The starting design was a 74-residue minibinder with three helices, modeled against a transposase family protein from Pseudomonadota (possibly a single domain of it).

Target: MTAKVFEAALGIGAPWSVGAVEFDEATEVLTVPVDFKPGTRFKVSGQEELHPVHDTVVKTYRHLNFFQHECYLKVRTPRVKLGDGSVRLVEPDFAGRLSGFTLLFEALVLMLSQQMPFAAVARIVGESAYRCMQVCNR

Starting binder: MSVRAFFRALRELQRIAPAPSSSRSPEEQEVLFVQAYSNLNEFYLELQISGEFDEDDYREARRETKKILKKLLS

In silico complex, binder last:
């Protein structure tokens, strides 16, 4: 039940699923492990062929808050090996344009920045005004 | 939208957050919780934008939602 609640509330869907969510009492920040089912095959941009997972790297994304708590997705991100021997990262569909943000987080920042100064946006979402400004300058 | 309506919605979510009853499946409990959560979250964002939440309201809301979160994670 708990993982499904977080998946629904945070907009996480297949092939991704939520693992054991962690809450840091000192910082009151949520860390949401995101993984894919063993045996999942991925394609890279510009190709139709699905590849098995070669290895993984962990990437962390600032996501929408859960209630008032800052939320980070800790994503076990696959890399696939192509026919030419090169190894390519498979970017999740929820990855934003800036490193370390999800698309939904960026969208919220953009929406709020149309109504208020960056300092106010920063206070609402819990992110630095500088980083909020970078979202809007893309 | 009012601060009073927000806290009313928060109390509704608090009633739903407990473990599923014998008459309600885990799946039904998830649906009810997500619906109540989404409603509350919308109120919260609207009040933040309007500036109607004062500092005491923010502290109370954060305290109560933290209790709900900890029940979800227990």
């Amino acid at each position: 039940m708990t993982a499904k609640v977080f998946e629904a509330a945070l907009g996480i869907g297949a092939p991704w699923s939520v693992g054991a969510v962690e809450f840091d009492e000192a910082t009151e920040v949520l860390t949401v492990p995101v993984d894919f089912k063993p045996g999942t095959r991925f394609k890279v941009s510009g190709q139709e062929e699905l590849h098995p997972v070669h290895d993984t790297v962990v990437k962390t994304y600032r996501h929408l808050n859960f209630f008032q708590h800052e939320c980070y997705l800790k994503v076990r991100t696959p890399r696939v090996k192509l026919g030419d021997g090169s190894v390519r990262l498979v970017e999740p569909d929820f990855a934003g344009r800036l490193s370390g943000f999800t698309l939904l987080f960026e969208a919220l920042v953009l929406m709020l920045s149309q109504q208020m100064p960056f300092a106010a946006v920063a206070r609402i979402v819990g992110e630095s005004a500088y980083r909020c400004m970078q979202v809007c300058n893309r | 939208m009012s601060v009073r309506a927000f806290f009313r919605a928060l109390r509704e979510l608090q009633r739903i957050a407990p473990a599923p009853s014998s008459s309600r499946s885990p799946e039904e409990q998830e649906v009810l919780f997500v619906q109540a959560y989404s409603n509350l979250n919308e109120f919260y964002l609207e009040l933040q934008i309007s500036g109607e939440f004062d500092e005491d309201d923010y502290r109370e809301a954060r305290r109560e939602t933290k209790k709900i979160l900890k029940k979800l994670l227990s």

The binder's second helix lay along the target's N-terminal helix and reached toward target Leu112 and Ile124. Its third helix covered target Phe6, Val21 and Phe23 and formed salt bridges with Glu25 and Glu28. All three helices met the target loop bearing Phe67. The structures were computed rather than measured, so every effect on binding below is a prediction.

The first variant, L45S, had a negative predicted effect. Binder Leu45, in the second helix, had lightly brushed target Leu108, Met111, Leu112 and Ile124, whereas serine made no lasting contact. A small polar side chain probably left this hydrophobic patch less well covered. The starting design remained the current lead.

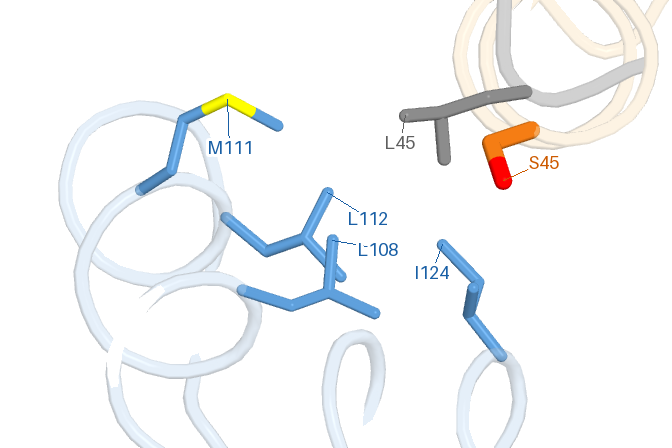
L45S beside target Leu108, Met111, Leu112 and Ile124, with the old side chain in gray, the new one in orange and the target's residues in blue. Each close-up shows one of several predicted models, with close polar atoms joined by dashes; the text follows the consensus of the predictions, so the two can differ.

For F33P with Q48R, the predicted effect was negative. Binder Phe33 had rested on target Val5, but proline only grazed Met1. Arg48 traded glutamine's contact with target Ile124 for a hydrogen bond to the Arg123 backbone. Proline may have disturbed the second helix, though the two mutations could not be judged separately here.

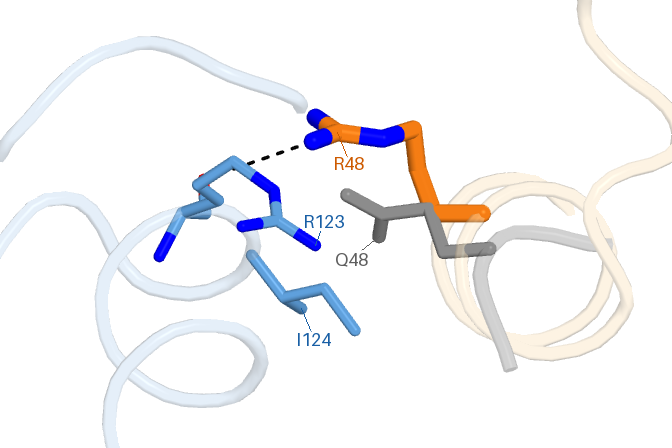
Q48R with target Arg123 and Ile124.

Pairing I49F with R62L gave a negative predicted effect. Binder Phe49 kept isoleucine's contact with target Leu112 and added Gln115, Met116 and Ile124. In the third helix, however, Leu62 lost arginine's salt bridge to target Glu28 and its hydrogen bond to the Gln68 backbone. The lost polar bonds may have outweighed the wider hydrophobic contact.

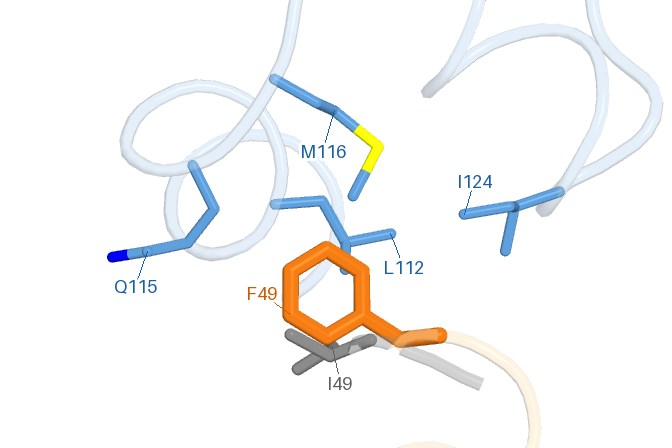
I49F with target Leu112, Gln115, Met116 and Ile124.

The predicted effect of N41I with Q48K was strongly negative. Binder Ile41 sat against target Phe67 more closely than asparagine had, and Lys48 touched Ile124 as glutamine had. These contacts did not explain the result, although isoleucine lacks the amide that lets asparagine hydrogen-bond to a loop's backbone.

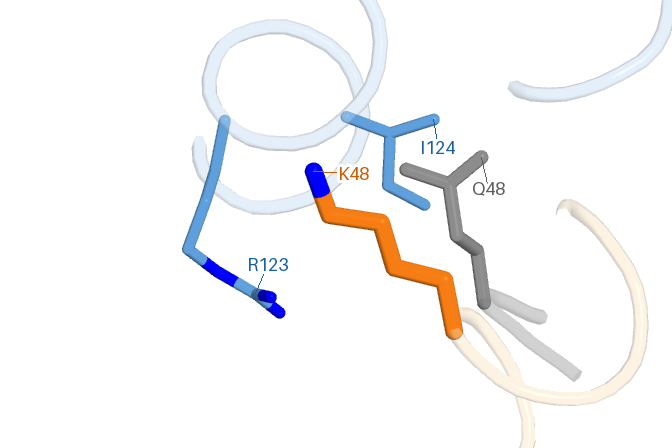
Q48K with target Arg123 and Ile124.

E30Y with I49L had a positive predicted effect. Binder Tyr30 lay against target Lys4 and Val5, as glutamate had, though no longer against Met1. Leu49 kept target Leu112 and reached Met116, while binder Asn41 gained a hydrogen bond to the target's Asn65 backbone. An aromatic ring plausibly suited valine and lysine's aliphatic stem, but either mutation could have helped. This variant became the current lead.

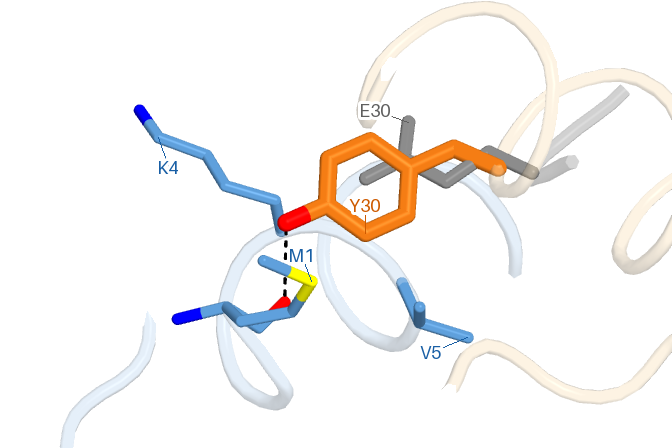
E30Y with target Met1, Lys4 and Val5.

With Y58M and L69R, both in the third helix, the predicted effect was neutral. Binder Met58 gave up tyrosine's faint contact with target Gln68. Leu69 had nestled among target Phe23, Leu30, Phe66 and His69; arginine kept Phe23 and hydrogen-bonded to His69. That bond may have offset the lost hydrophobic contact. Neither mutation was carried forward.

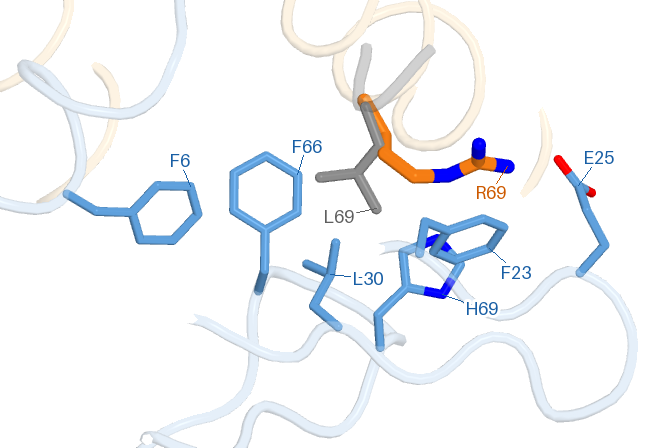
L69R with target Phe6, Phe23, Glu25, Leu30, Phe66 and His69.

Combining L45F and L72R produced a strongly negative predicted effect. In the current lead, binder Leu45 skimmed target Leu108, Met111 and Ile124, and Leu72 leaned on Phe6. The variant could not be placed reliably on the target, so its contacts were unknown. Extra bulk at position 45 or charge at position 72 might have been responsible.

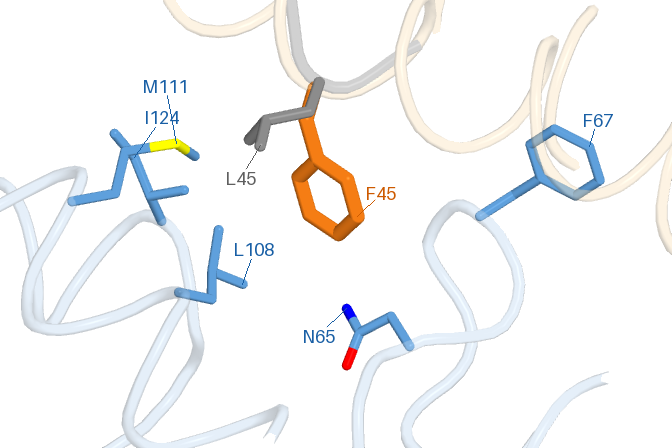
L45F with target Asn65, Phe67, Leu108, Met111 and Ile124.

For Y37H alone, the predicted effect was strongly negative. Binder Tyr37, midway along the second helix, had bridged target Ala9, Phe66 and Phe67. Histidine kept both phenylalanines and hydrogen-bonded to the Phe67 backbone, but lost Ala9. Binder Leu10 and Tyr44 also slipped off Phe67. The smaller, more polar ring probably filled this hydrophobic junction poorly.

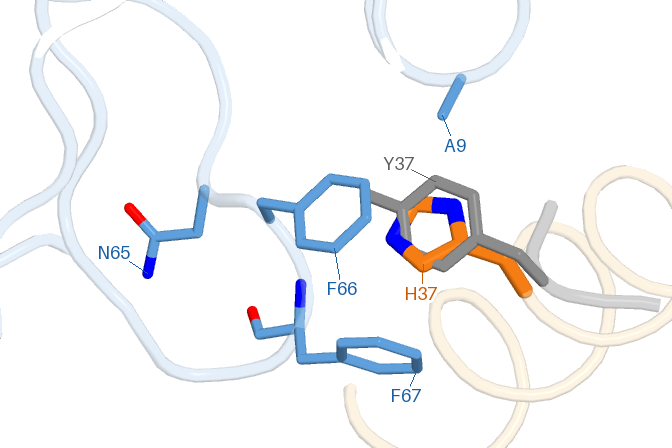
Y37H with target Ala9, Asn65, Phe66 and Phe67.

L72W, near the end of the third helix, had a negative predicted effect. The binder's backbone hydrogen bond to target Thr2 survived, but tryptophan lay against Thr2 and Val5 instead of Phe6. Binder Thr65 also lost its hydrogen bond to target Gln68. The large ring apparently could not occupy leucine's place.

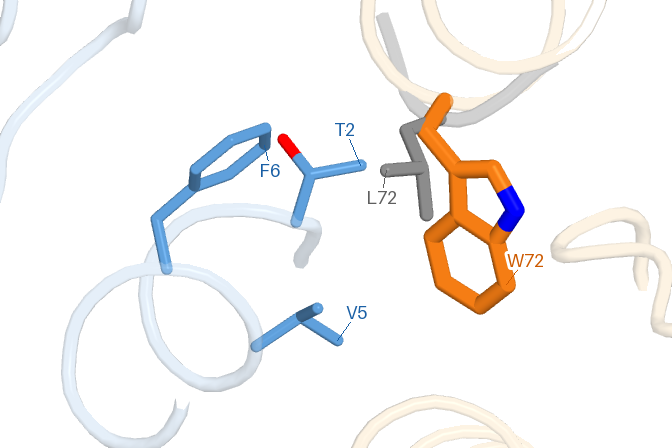
L72W with target Thr2, Val5 and Phe6.

The predicted effect was negative for A61L with L72R. Binder Leu61, in the third helix, made fuller contact with target Gln68 than alanine had. Arg72 kept the backbone bond to target Thr2 but lost Phe6. As with tryptophan, leaving Phe6 was a plausible cost, though A61L may have contributed.

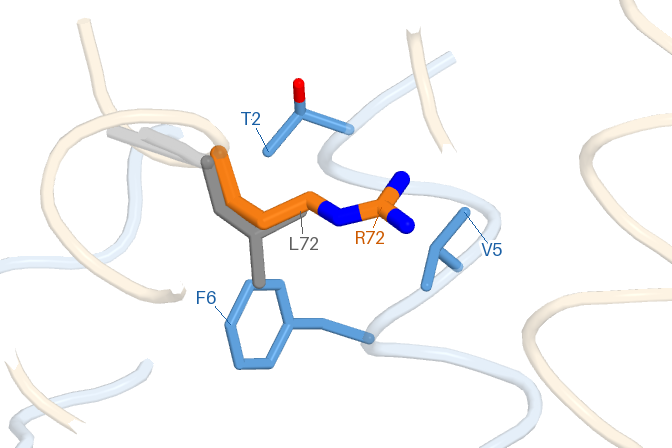
L72R with target Thr2, Val5 and Phe6.

A variant carrying T65Y and L73W had a strongly negative predicted effect. Binder Thr65 had touched target Phe67 and hydrogen-bonded to Gln68 and His69, while Leu73 had fitted among Phe6, Val21 and Phe23. No dependable binding arrangement emerged for the variant. Either large aromatic side chain could have crowded the third helix away from the target.

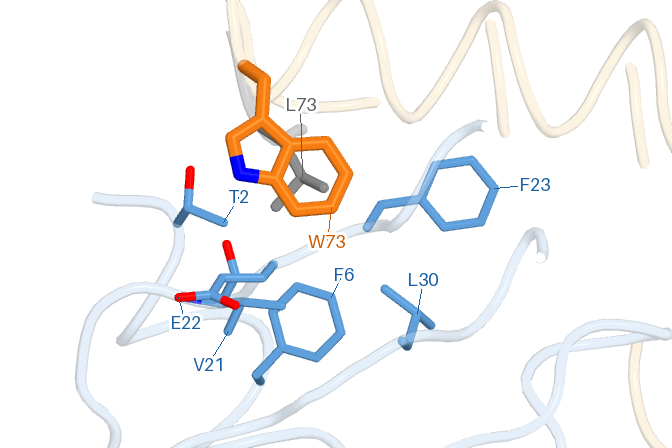
L73W, with the variant laid onto the earlier design's pose, beside target Thr2, Phe6, Val21, Glu22, Phe23 and Leu30.

For K70R, the predicted effect was positive. In the current lead, binder Lys70 in the third helix only just reached target Glu25. Arginine formed a salt bridge with it, and binder Lys66 regained its own bridge to the same glutamate. Arginine's length and broad guanidinium group probably suited this acidic loop. The variant became the current lead.

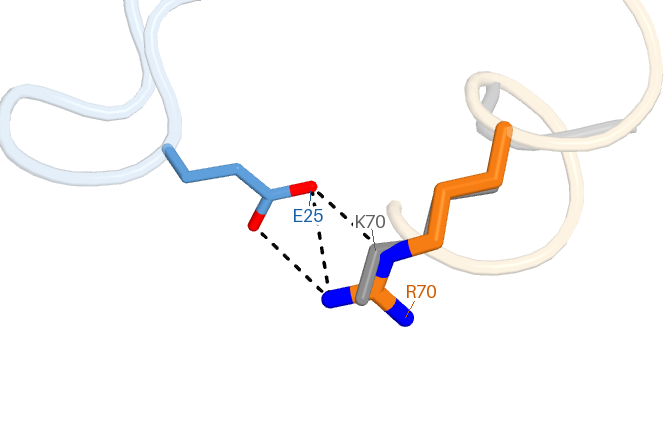
K70R with target Glu25.

Together, V34A and A61E had a strongly negative predicted effect. Binder Ala34, in the second helix, retained valine's contact with target Ala8, while Glu61 lost alanine's light touch on Gln68. Binder Asn41 also lost its bond to the target's Asn65 backbone. An added negative charge on the helix facing the target's glutamates may have been unfavorable, but the contacts did not settle the cause.

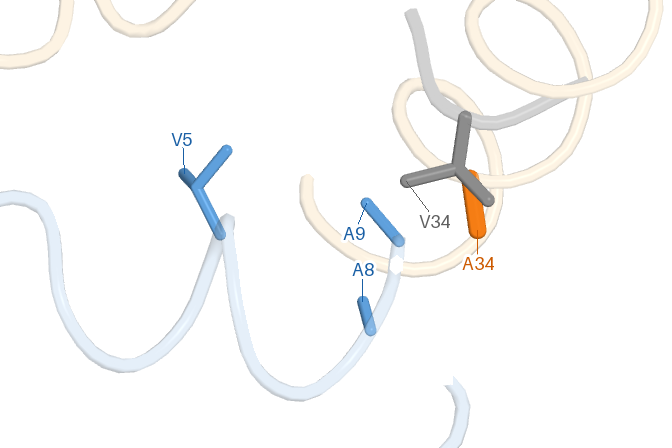
V34A with target Val5, Ala8 and Ala9.

On its own, F33P gave a strongly negative predicted effect. The binder's contact from position 33 to target Val5 disappeared, and nothing steady replaced it. Proline also lacks the backbone NH that a helix needs for hydrogen bonding. Lost contact and helix strain could both explain this variant and the earlier one with Pro33.

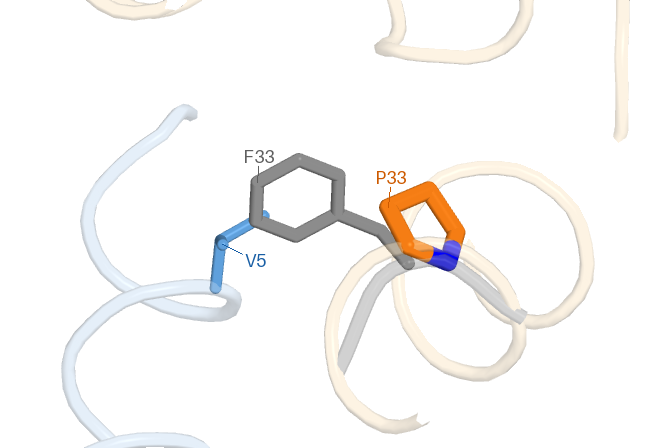
F33P with target Val5.

V34A with L49I had a positive predicted effect. Binder Ala34 touched target Ala9 as well as Ala8, perhaps because a smaller side chain let the helices approach more closely. Ile49, restoring the starting residue, kept target Leu112 but gave up Met116 and Ile124. Neither mutation was isolated, but the result cast suspicion on A61E in the earlier pairing with V34A. This variant became the current lead.

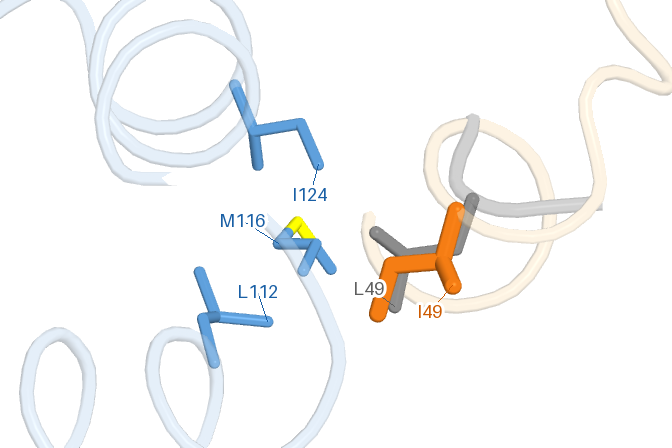
L49I with target Leu112, Met116 and Ile124.

For A61D with K66A, the predicted effect was strongly negative. Binder Ala61 had sat at the edge of target Gln68. Lys66 had lain along target Phe23 and His69 and formed salt bridges with Glu25 and Glu28. Modeling gave no trustworthy complex for the variant. Both mutations made the third helix more negative, which probably suited the acidic patch poorly.

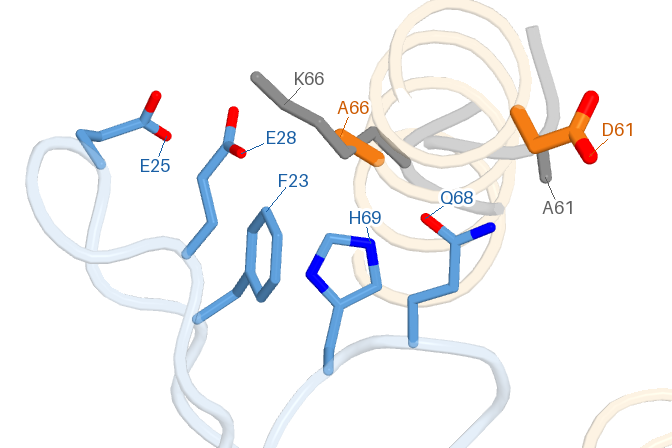
K66A and A61D with target Phe23, Glu25, Glu28, Gln68 and His69.

The best design overall carried E30Y, V34A and K70R, with position 49 back at isoleucine. Its modeled interface was confident, and its predicted effect relative to the start was strongly positive.

Final binder: MSVRAFFRALRELQRIAPAPSSSRSPEEQYVLFAQAYSNLNEFYLELQISGEFDEDDYREARRETKKILRKLLS

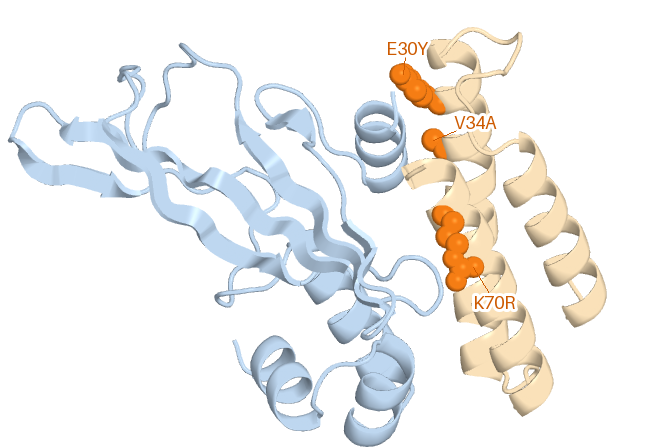
The whole final complex, with the target in pale blue, the binder in pale orange and the side chains that differ from the start as orange spheres.

For this target, the predictions favored a binder that surrounded target Phe67 and Phe66, with Tyr37 at the junction and Asn41 and Thr65 hydrogen-bonding to the loop. Along the target's N-terminal helix, they favored aromatic residues at binder positions 30 and 33 and alanine at 34, although the mutations at 30 and 34 were never tested alone. Medium-sized aliphatic side chains suited binder positions 45 and 49 near target Leu112, and positions 72 and 73 against Phe6. Target Glu25 and Glu28 were best met by the binder's basic Arg62, Lys66 and Arg70, while position 69 tolerated arginine in one pairing.

The predictions argued against proline at binder position 33, histidine at 37, serine at 45 and tryptophan at 72. Less certainly, because these came in pairs, they disfavored acidic residues at 61, arginine at 72, loss of positive charge at 62 or 66, and large rings at 45, 65 or 73.